Client: The target is a bacterial HTH hxlR-type domain-containing protein: MLPVHEVLAQISGKWTILVVQVLSAGPRRFSEIKRHIDGVSQKMLTATLRDLEKDGFVSRKVTPSIPPRVDYALTEMGQELQEPLRVIGNWAHANRHRVEEARERFAEREEEAKRLAW

The starting design is a 74-residue minibinder: PSPAELRRMAEDYFETDLPVLGEAAEYLARKRERAREMFRSGRISRRTYEEMSGQIERDLSTVEAIIEIVKAAN

The two are predicted to dock like this:
């Protein structure tokens, strides 16, 4: 049985989220996906697409033109990811400053504790 | 296609796509042989054969160039 935490880890990856967002607009060639995702390397994008295909979120379609055209698209299951990722992403965007403030306060307390250690 | 255009086209393919590209090249080679047979049998004119053959050779040159670029990147 595939553990739920493995599915969650797969779908929450940085490049995974961005690929799902790009493919939400329809099928794309590899170069089109890469152009829309700033900073992704060819190696990382290839690995991400392969993992998404393996897990059933992305399909790879070959059209027998000359030269052959290879397109990536969200499967029906992959399309279902759009809403959960949107909701979580919106929360993260709205609340990242709160996390930053908490981390700053924690770091300040850790430095204070070090100075006062017996 | 220019060398720059070929490099852009090749960006859509990886080492794992070489079998698909190879199949396209094989298809074109078979199409070339069919055109030759149609000409030898008189089913098409010399002019038609030359037009068909020219397009097939351009397509084959393009696919083969892409294959070499993909191989060189790996």

Where do they meet?

Consultant: The binder's three helices gather around a target loop bearing Ile66, Pro67 and Pro68. Nearby, binder Asp12, Phe14 and Asp17 reach target Arg29, Phe30 and Arg60, respectively. All structures and binding effects here are computed predictions, not measurements.

Client: What does Y27F do to the predicted strength of the complex?

Consultant: Nothing notable, so the parent sequence stays. Tyr27, on binder helix 2, only grazes target Ile66, and phenylalanine makes no lasting contact. The hydroxyl seems dispensable here.

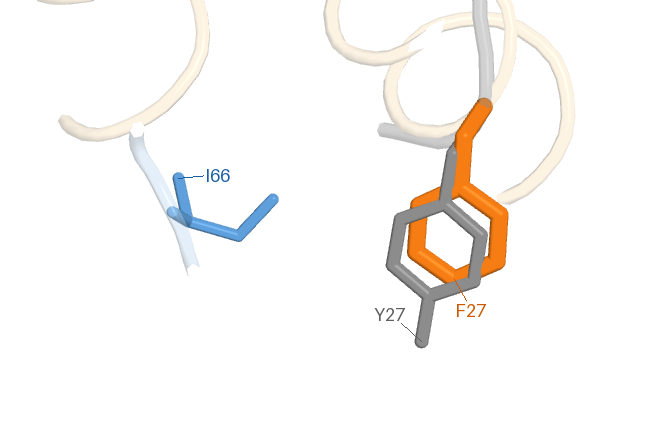
Y27F beside target Ile66, with the old side chain gray, the new one orange and the target's residues blue. The close-ups each come from a single predicted structure, whose polar contacts are dashed; the text counts only contacts that most of the models share.

Client: Does Y13R disrupt association with the target?

Consultant: Yes, predicted association suffers. Tyr13, in a binder loop, rests against target Pro68 and hydrogen-bonds to its backbone, while the mutant cannot be placed reliably. An aromatic ring probably suits proline better than a flexible, charged chain does.

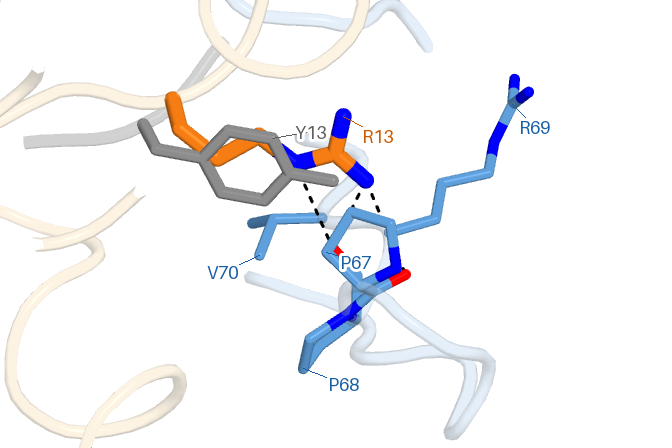
Y13R with target Pro67, Pro68 and Val70.

Client: Does E11Y/D12L/Y13V reduce affinity?

Consultant: Yes, predicted affinity falls sharply, and the binding arrangement becomes uncertain. Binder Glu11 only brushes the target, but Asp12 forms a salt bridge with target Arg29 and hydrogen bonds with Ser31. Leucine's side chain can do neither, and valine lacks Tyr13's ring. Either loss could contribute.

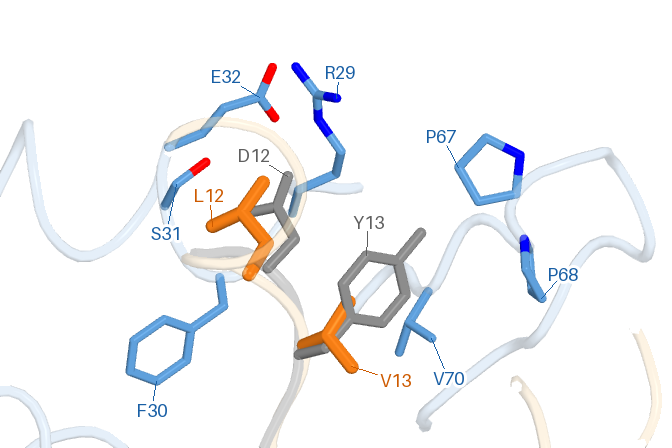
D12L and Y13V laid onto the parent's pose, near target Arg29, Ser31 and Pro68.

Client: Is T16F likely to make the binder stickier?

Consultant: Yes, it is predicted to be stickier, and it becomes the parent sequence. Thr16, on helix 2, has no stable partner, whereas phenylalanine lies against target Thr46 and Arg50. The larger side chain plausibly covers their nonpolar portions.

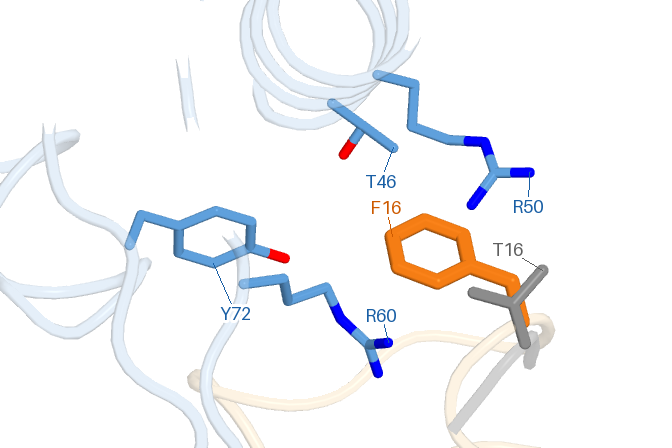
T16F with target Thr46, Arg50, Arg60 and Tyr72.

Client: Does M9R make this a weaker binder?

Consultant: Yes, weaker in the prediction. Met9, on helix 1, nestles against target Pro67, which arginine hardly reaches. Proline's nonpolar ring presumably offers little to a charged group.

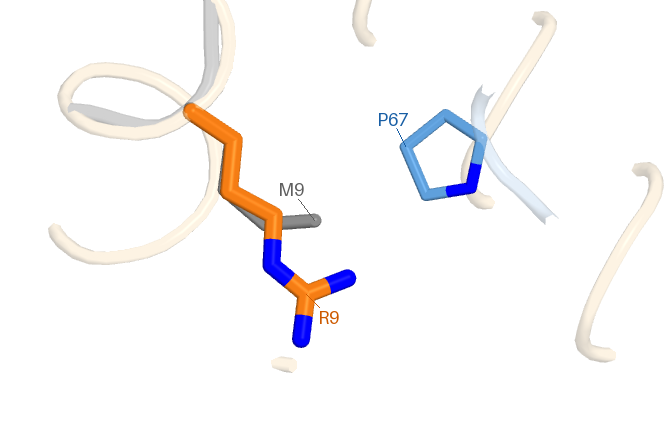
M9R beside target Pro67.

Client: Would E23A be a gain or a loss for binding?

Consultant: Neither, as modelled, so Glu23 stays. Neither side chain engages the target steadily from this spot on helix 2, which may explain the indifference.

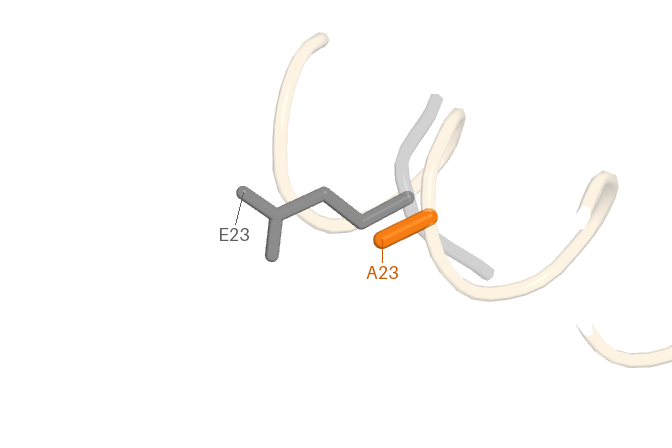
E23A, with no target residue close enough to draw.

Client: What does F14Y/D17P/I66V do to the strength of the complex?

Consultant: It is predicted to weaken it greatly, leaving no dependable pose. In the parent sequence, Phe14 touches target Phe30 and Gln42, Asp17 pairs with target Arg60, and the binder's own Ile66 meets target Pro67. Proline removes that charge pair and may distort helix 2, but the substitutions' effects cannot be separated.

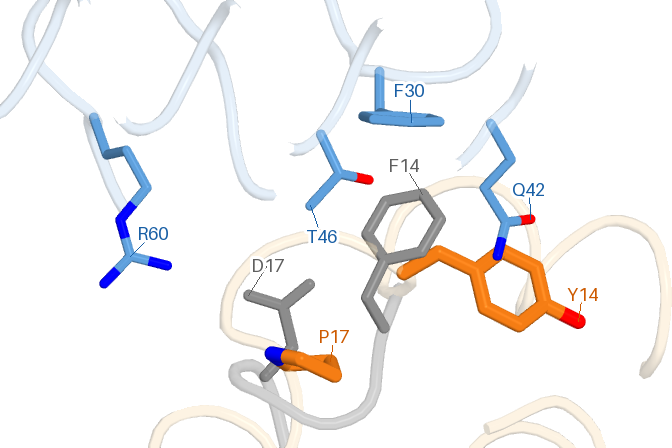
F14Y and D17P with target Phe30, Gln42 and Arg60.

Client: Does F14N/E37R/E57D disrupt association?

Consultant: No, predicted association improves greatly, and all three substitutions enter the parent sequence. Asn14 keeps the contact with target Phe30, trades Gln42 for Thr46 and hydrogen-bonds to Tyr72. Binder Tyr27 settles against target Ile66, while Asp12 loses its bond to the backbone of target Ser31. Binder positions 37 and 57 make no steady target contact before or after, so Asn14 is a plausible cause, though not an isolated one.

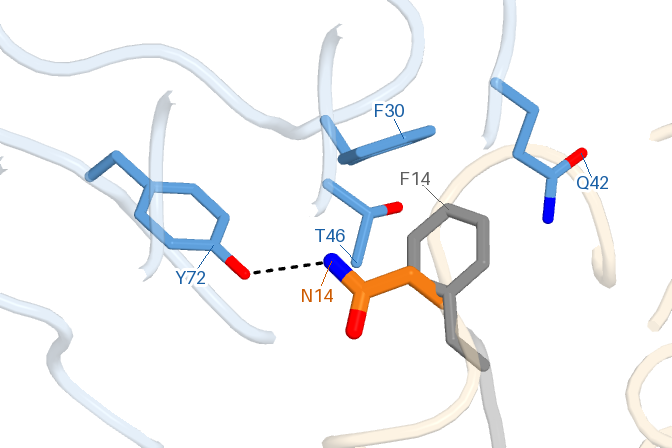
F14N with target Phe30, Gln42, Thr46 and Tyr72.

Client: Does N14Y reduce affinity?

Consultant: Yes, computed affinity drops steeply. Like asparagine, tyrosine touches target Phe30 and Thr46 and hydrogen-bonds to Tyr72, so the contacts don't explain it. Its bulk may fit the binder loop poorly.

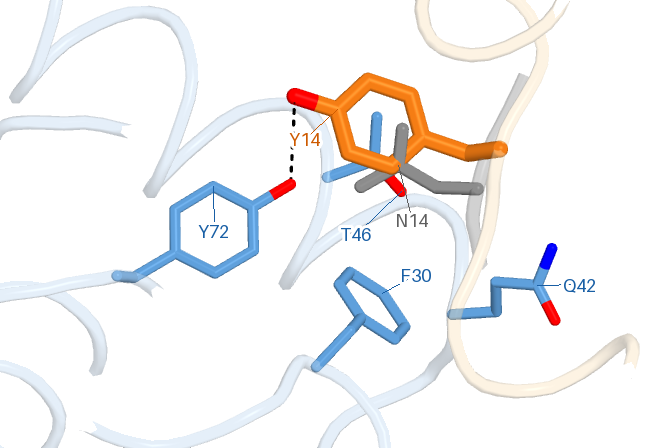
N14Y with target Phe30, Thr46 and Tyr72.

Client: Is F16D/A24L/D59G likely to make the binder stickier?

Consultant: No, it is expected to be far less sticky. Asp16 replaces nonpolar packing with a salt bridge to target Arg50. Leu24 reaches target Ile66 as well as Pro68, while Gly59 nearly lets go of that isoleucine. Binder Asn14 also loses its partners. The new contacts apparently cannot offset the losses.

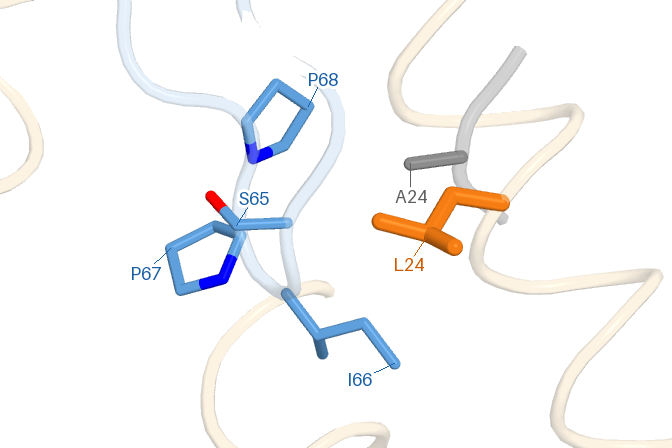
A24L with target Ile66, Pro67 and Pro68.

Client: Does Y13V/L21I/I66F make this a weaker binder?

Consultant: Yes, much weaker by prediction. Val13 still touches target Val70 but loses tyrosine's packing and hydrogen bond at Pro68. Binder Ile21 and Phe66 retain contact with target Pro68 and Pro67, respectively, while binder Tyr27 and Leu28 leave target Ile66. Losing Tyr13 may matter, as Y13R suggests, but its share is unknown.

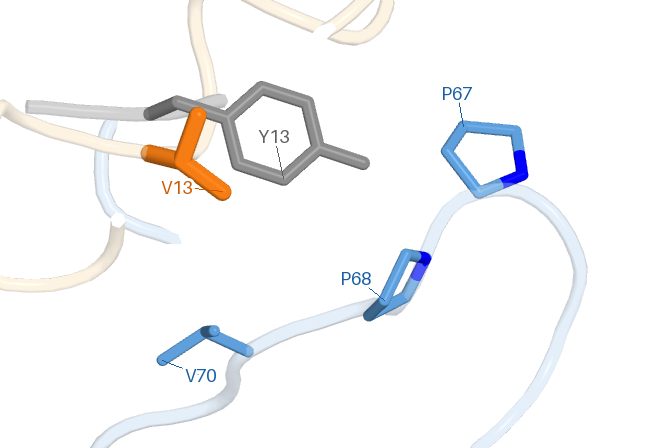
Y13V with target Pro67, Pro68 and Val70.

Client: Would D12Q/A24F/I66L be a gain or a loss?

Consultant: A large predicted loss. Gln12 hydrogen-bonds to target Arg29 and Ser31 but lacks the charge for a salt bridge. Binder Leu66 still meets target Pro67. Phe24 spreads across the target loop as binder Leu21, Tyr27 and Leu28 lose hold of it, so crowding may compound the missing charge.

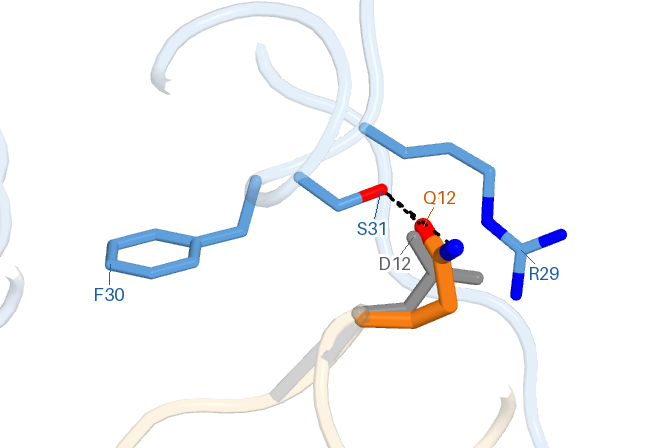
D12Q with target Arg29, Phe30 and Ser31.

Client: What does V63F do to the strength of the complex?

Consultant: It weakens the modelled complex. Val63, on helix 3, touches target Pro67, and phenylalanine adds target Ile66 and Pro68. However, the binder's Tyr27, Leu28 and Ile66 lose their packing on that loop. The ring probably displaces its neighbours.

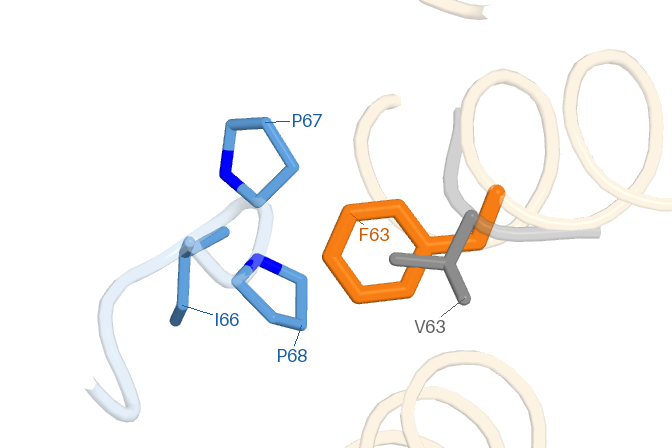
V63F with target Ile66, Pro67 and Pro68.

Client: Does N14T disrupt association?

Consultant: No, predicted association is about the same, and Asn14 stays. Threonine keeps the contacts with target Phe30 and Thr46 without the hydrogen bond to Tyr72. Being small and polar may count for more than that bond.

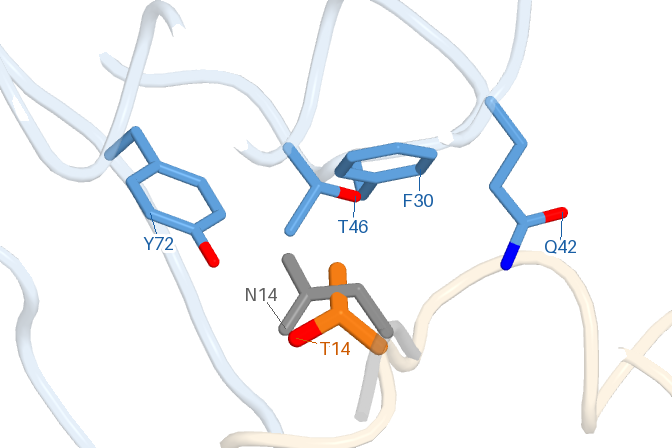
N14T with target Phe30, Thr46 and Tyr72.

Client: Does F16I reduce affinity?

Consultant: No, expected affinity holds, and the parent sequence keeps Phe16. Isoleucine covers the same target residues, Thr46 and Arg50, suggesting that hydrophobic bulk suffices without an aromatic ring.

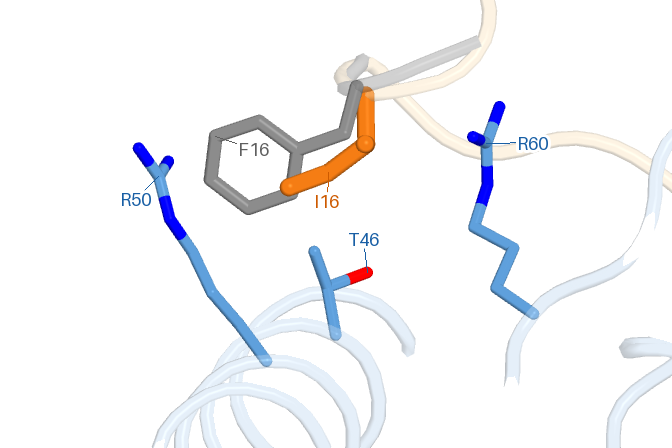
F16I with target Thr46, Arg50 and Arg60.

Client: Is D12H/N14M/L21V likely to make the binder stickier?

Consultant: No, far less sticky in the prediction, with no trustworthy pose. His12 gives up the negative charge facing target Arg29, Met14 is longer and less polar than the asparagine beside target Phe30, and Val21 shortens a side chain touching target Pro68. Any of these could contribute.

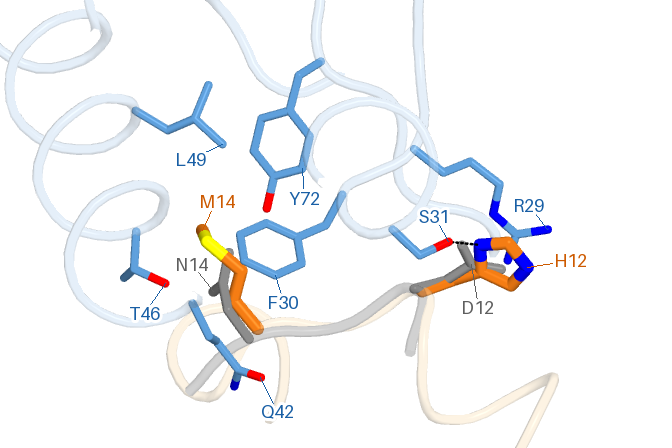
N14M and D12H with target Arg29, Phe30, Ser31 and Tyr72.

Client: Does D12I/D17R/A24L make this a weaker binder?

Consultant: Yes, predicted binding is far weaker, and its geometry is unresolved. The aspartates that pair with target Arg29 and Arg60 are both gone, and Arg17 might repel the latter. Leu24 also adds bulk beside target Pro68, so charge may be only part of the cause.

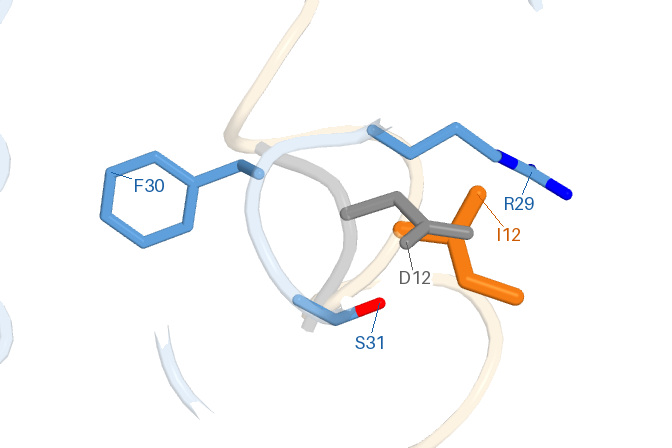
D12I laid onto the parent's pose, near target Arg29, Phe30 and Ser31.

Client: Would N14L be a gain or a loss?

Consultant: A loss, as computed. Leucine keeps target Phe30 and Thr46 and adds Gln42, but cannot hydrogen-bond to Tyr72. Binder Tyr27 also slips off target Ile66. Since threonine manages without that bond, leucine's size or greasiness is the likelier problem.

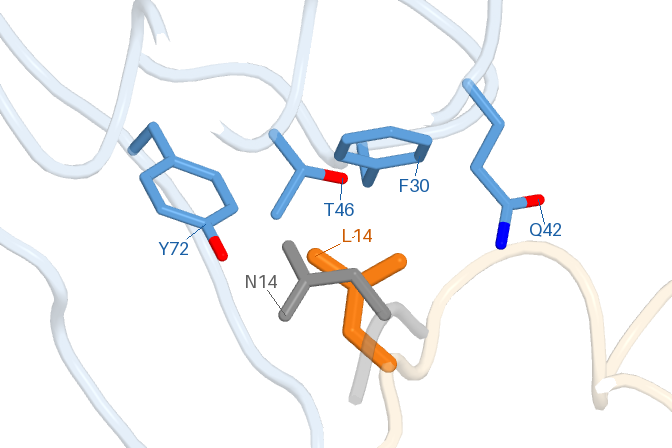
N14L with target Phe30, Gln42, Thr46 and Tyr72.

Client: What does E11D/N14D/L21Y do to the strength of the complex?

Consultant: It weakens it severely in the prediction, and no convincing pose emerges. Asp11 shortens a peripheral side chain, Asp14 puts a charge where neutral asparagine meets target Phe30, and Tyr21 may crowd target Pro68. Their individual roles remain unclear.

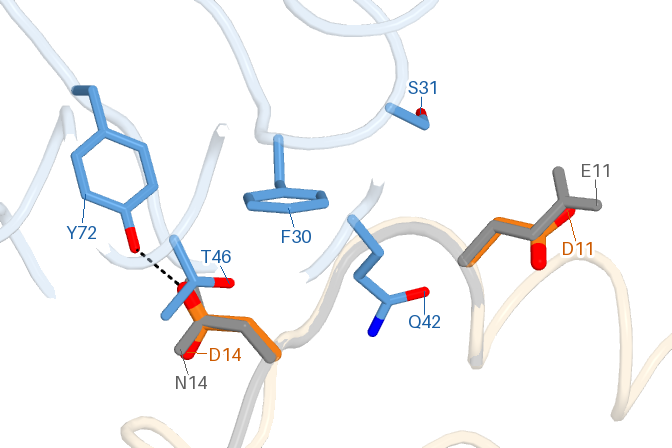
N14D and E11D with target Phe30, Ser31, Thr46 and Tyr72.

Client: Which design comes out best overall?

Consultant: The one carrying F14N/T16F/E37R/E57D. It has a confidently modelled interface and is predicted to bind far better than the starting design: PSPAELRRMAEDYNEFDLPVLGEAAEYLARKRERARRMFRSGRISRRTYEEMSGQIDRDLSTVEAIIEIVKAAN

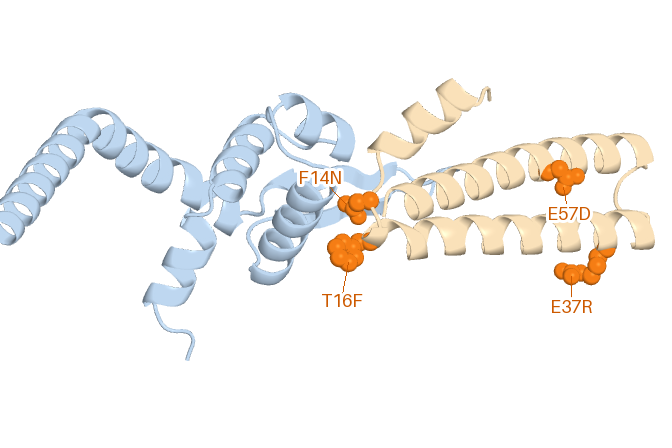
The whole final complex, with the target pale blue, the binder pale orange and the side chains that differ from the start as orange spheres.

Client: What does this target want from a binder?

Consultant: The predictions favor a small, uncharged polar residue, asparagine or threonine, at binder position 14, against target Phe30 and Thr46. At position 16 they favor a sizeable hydrophobic one, phenylalanine or isoleucine, over target Thr46 and Arg50. They also favor keeping Tyr13 on target Pro68 and Met9 on target Pro67. Asp12 and Asp17 appear valuable opposite target Arg29 and Arg60, though that evidence comes only from combined substitutions.

Around the target's Ile66 to Pro68 loop, the predictions favor the existing close fit, including compact Val63 and probably small Ala24 on the binder. They disfavor arginine at binder positions 9 and 13, tyrosine or leucine at 14, and extra bulk against that loop, where one side chain's new contacts can cost its neighbours theirs.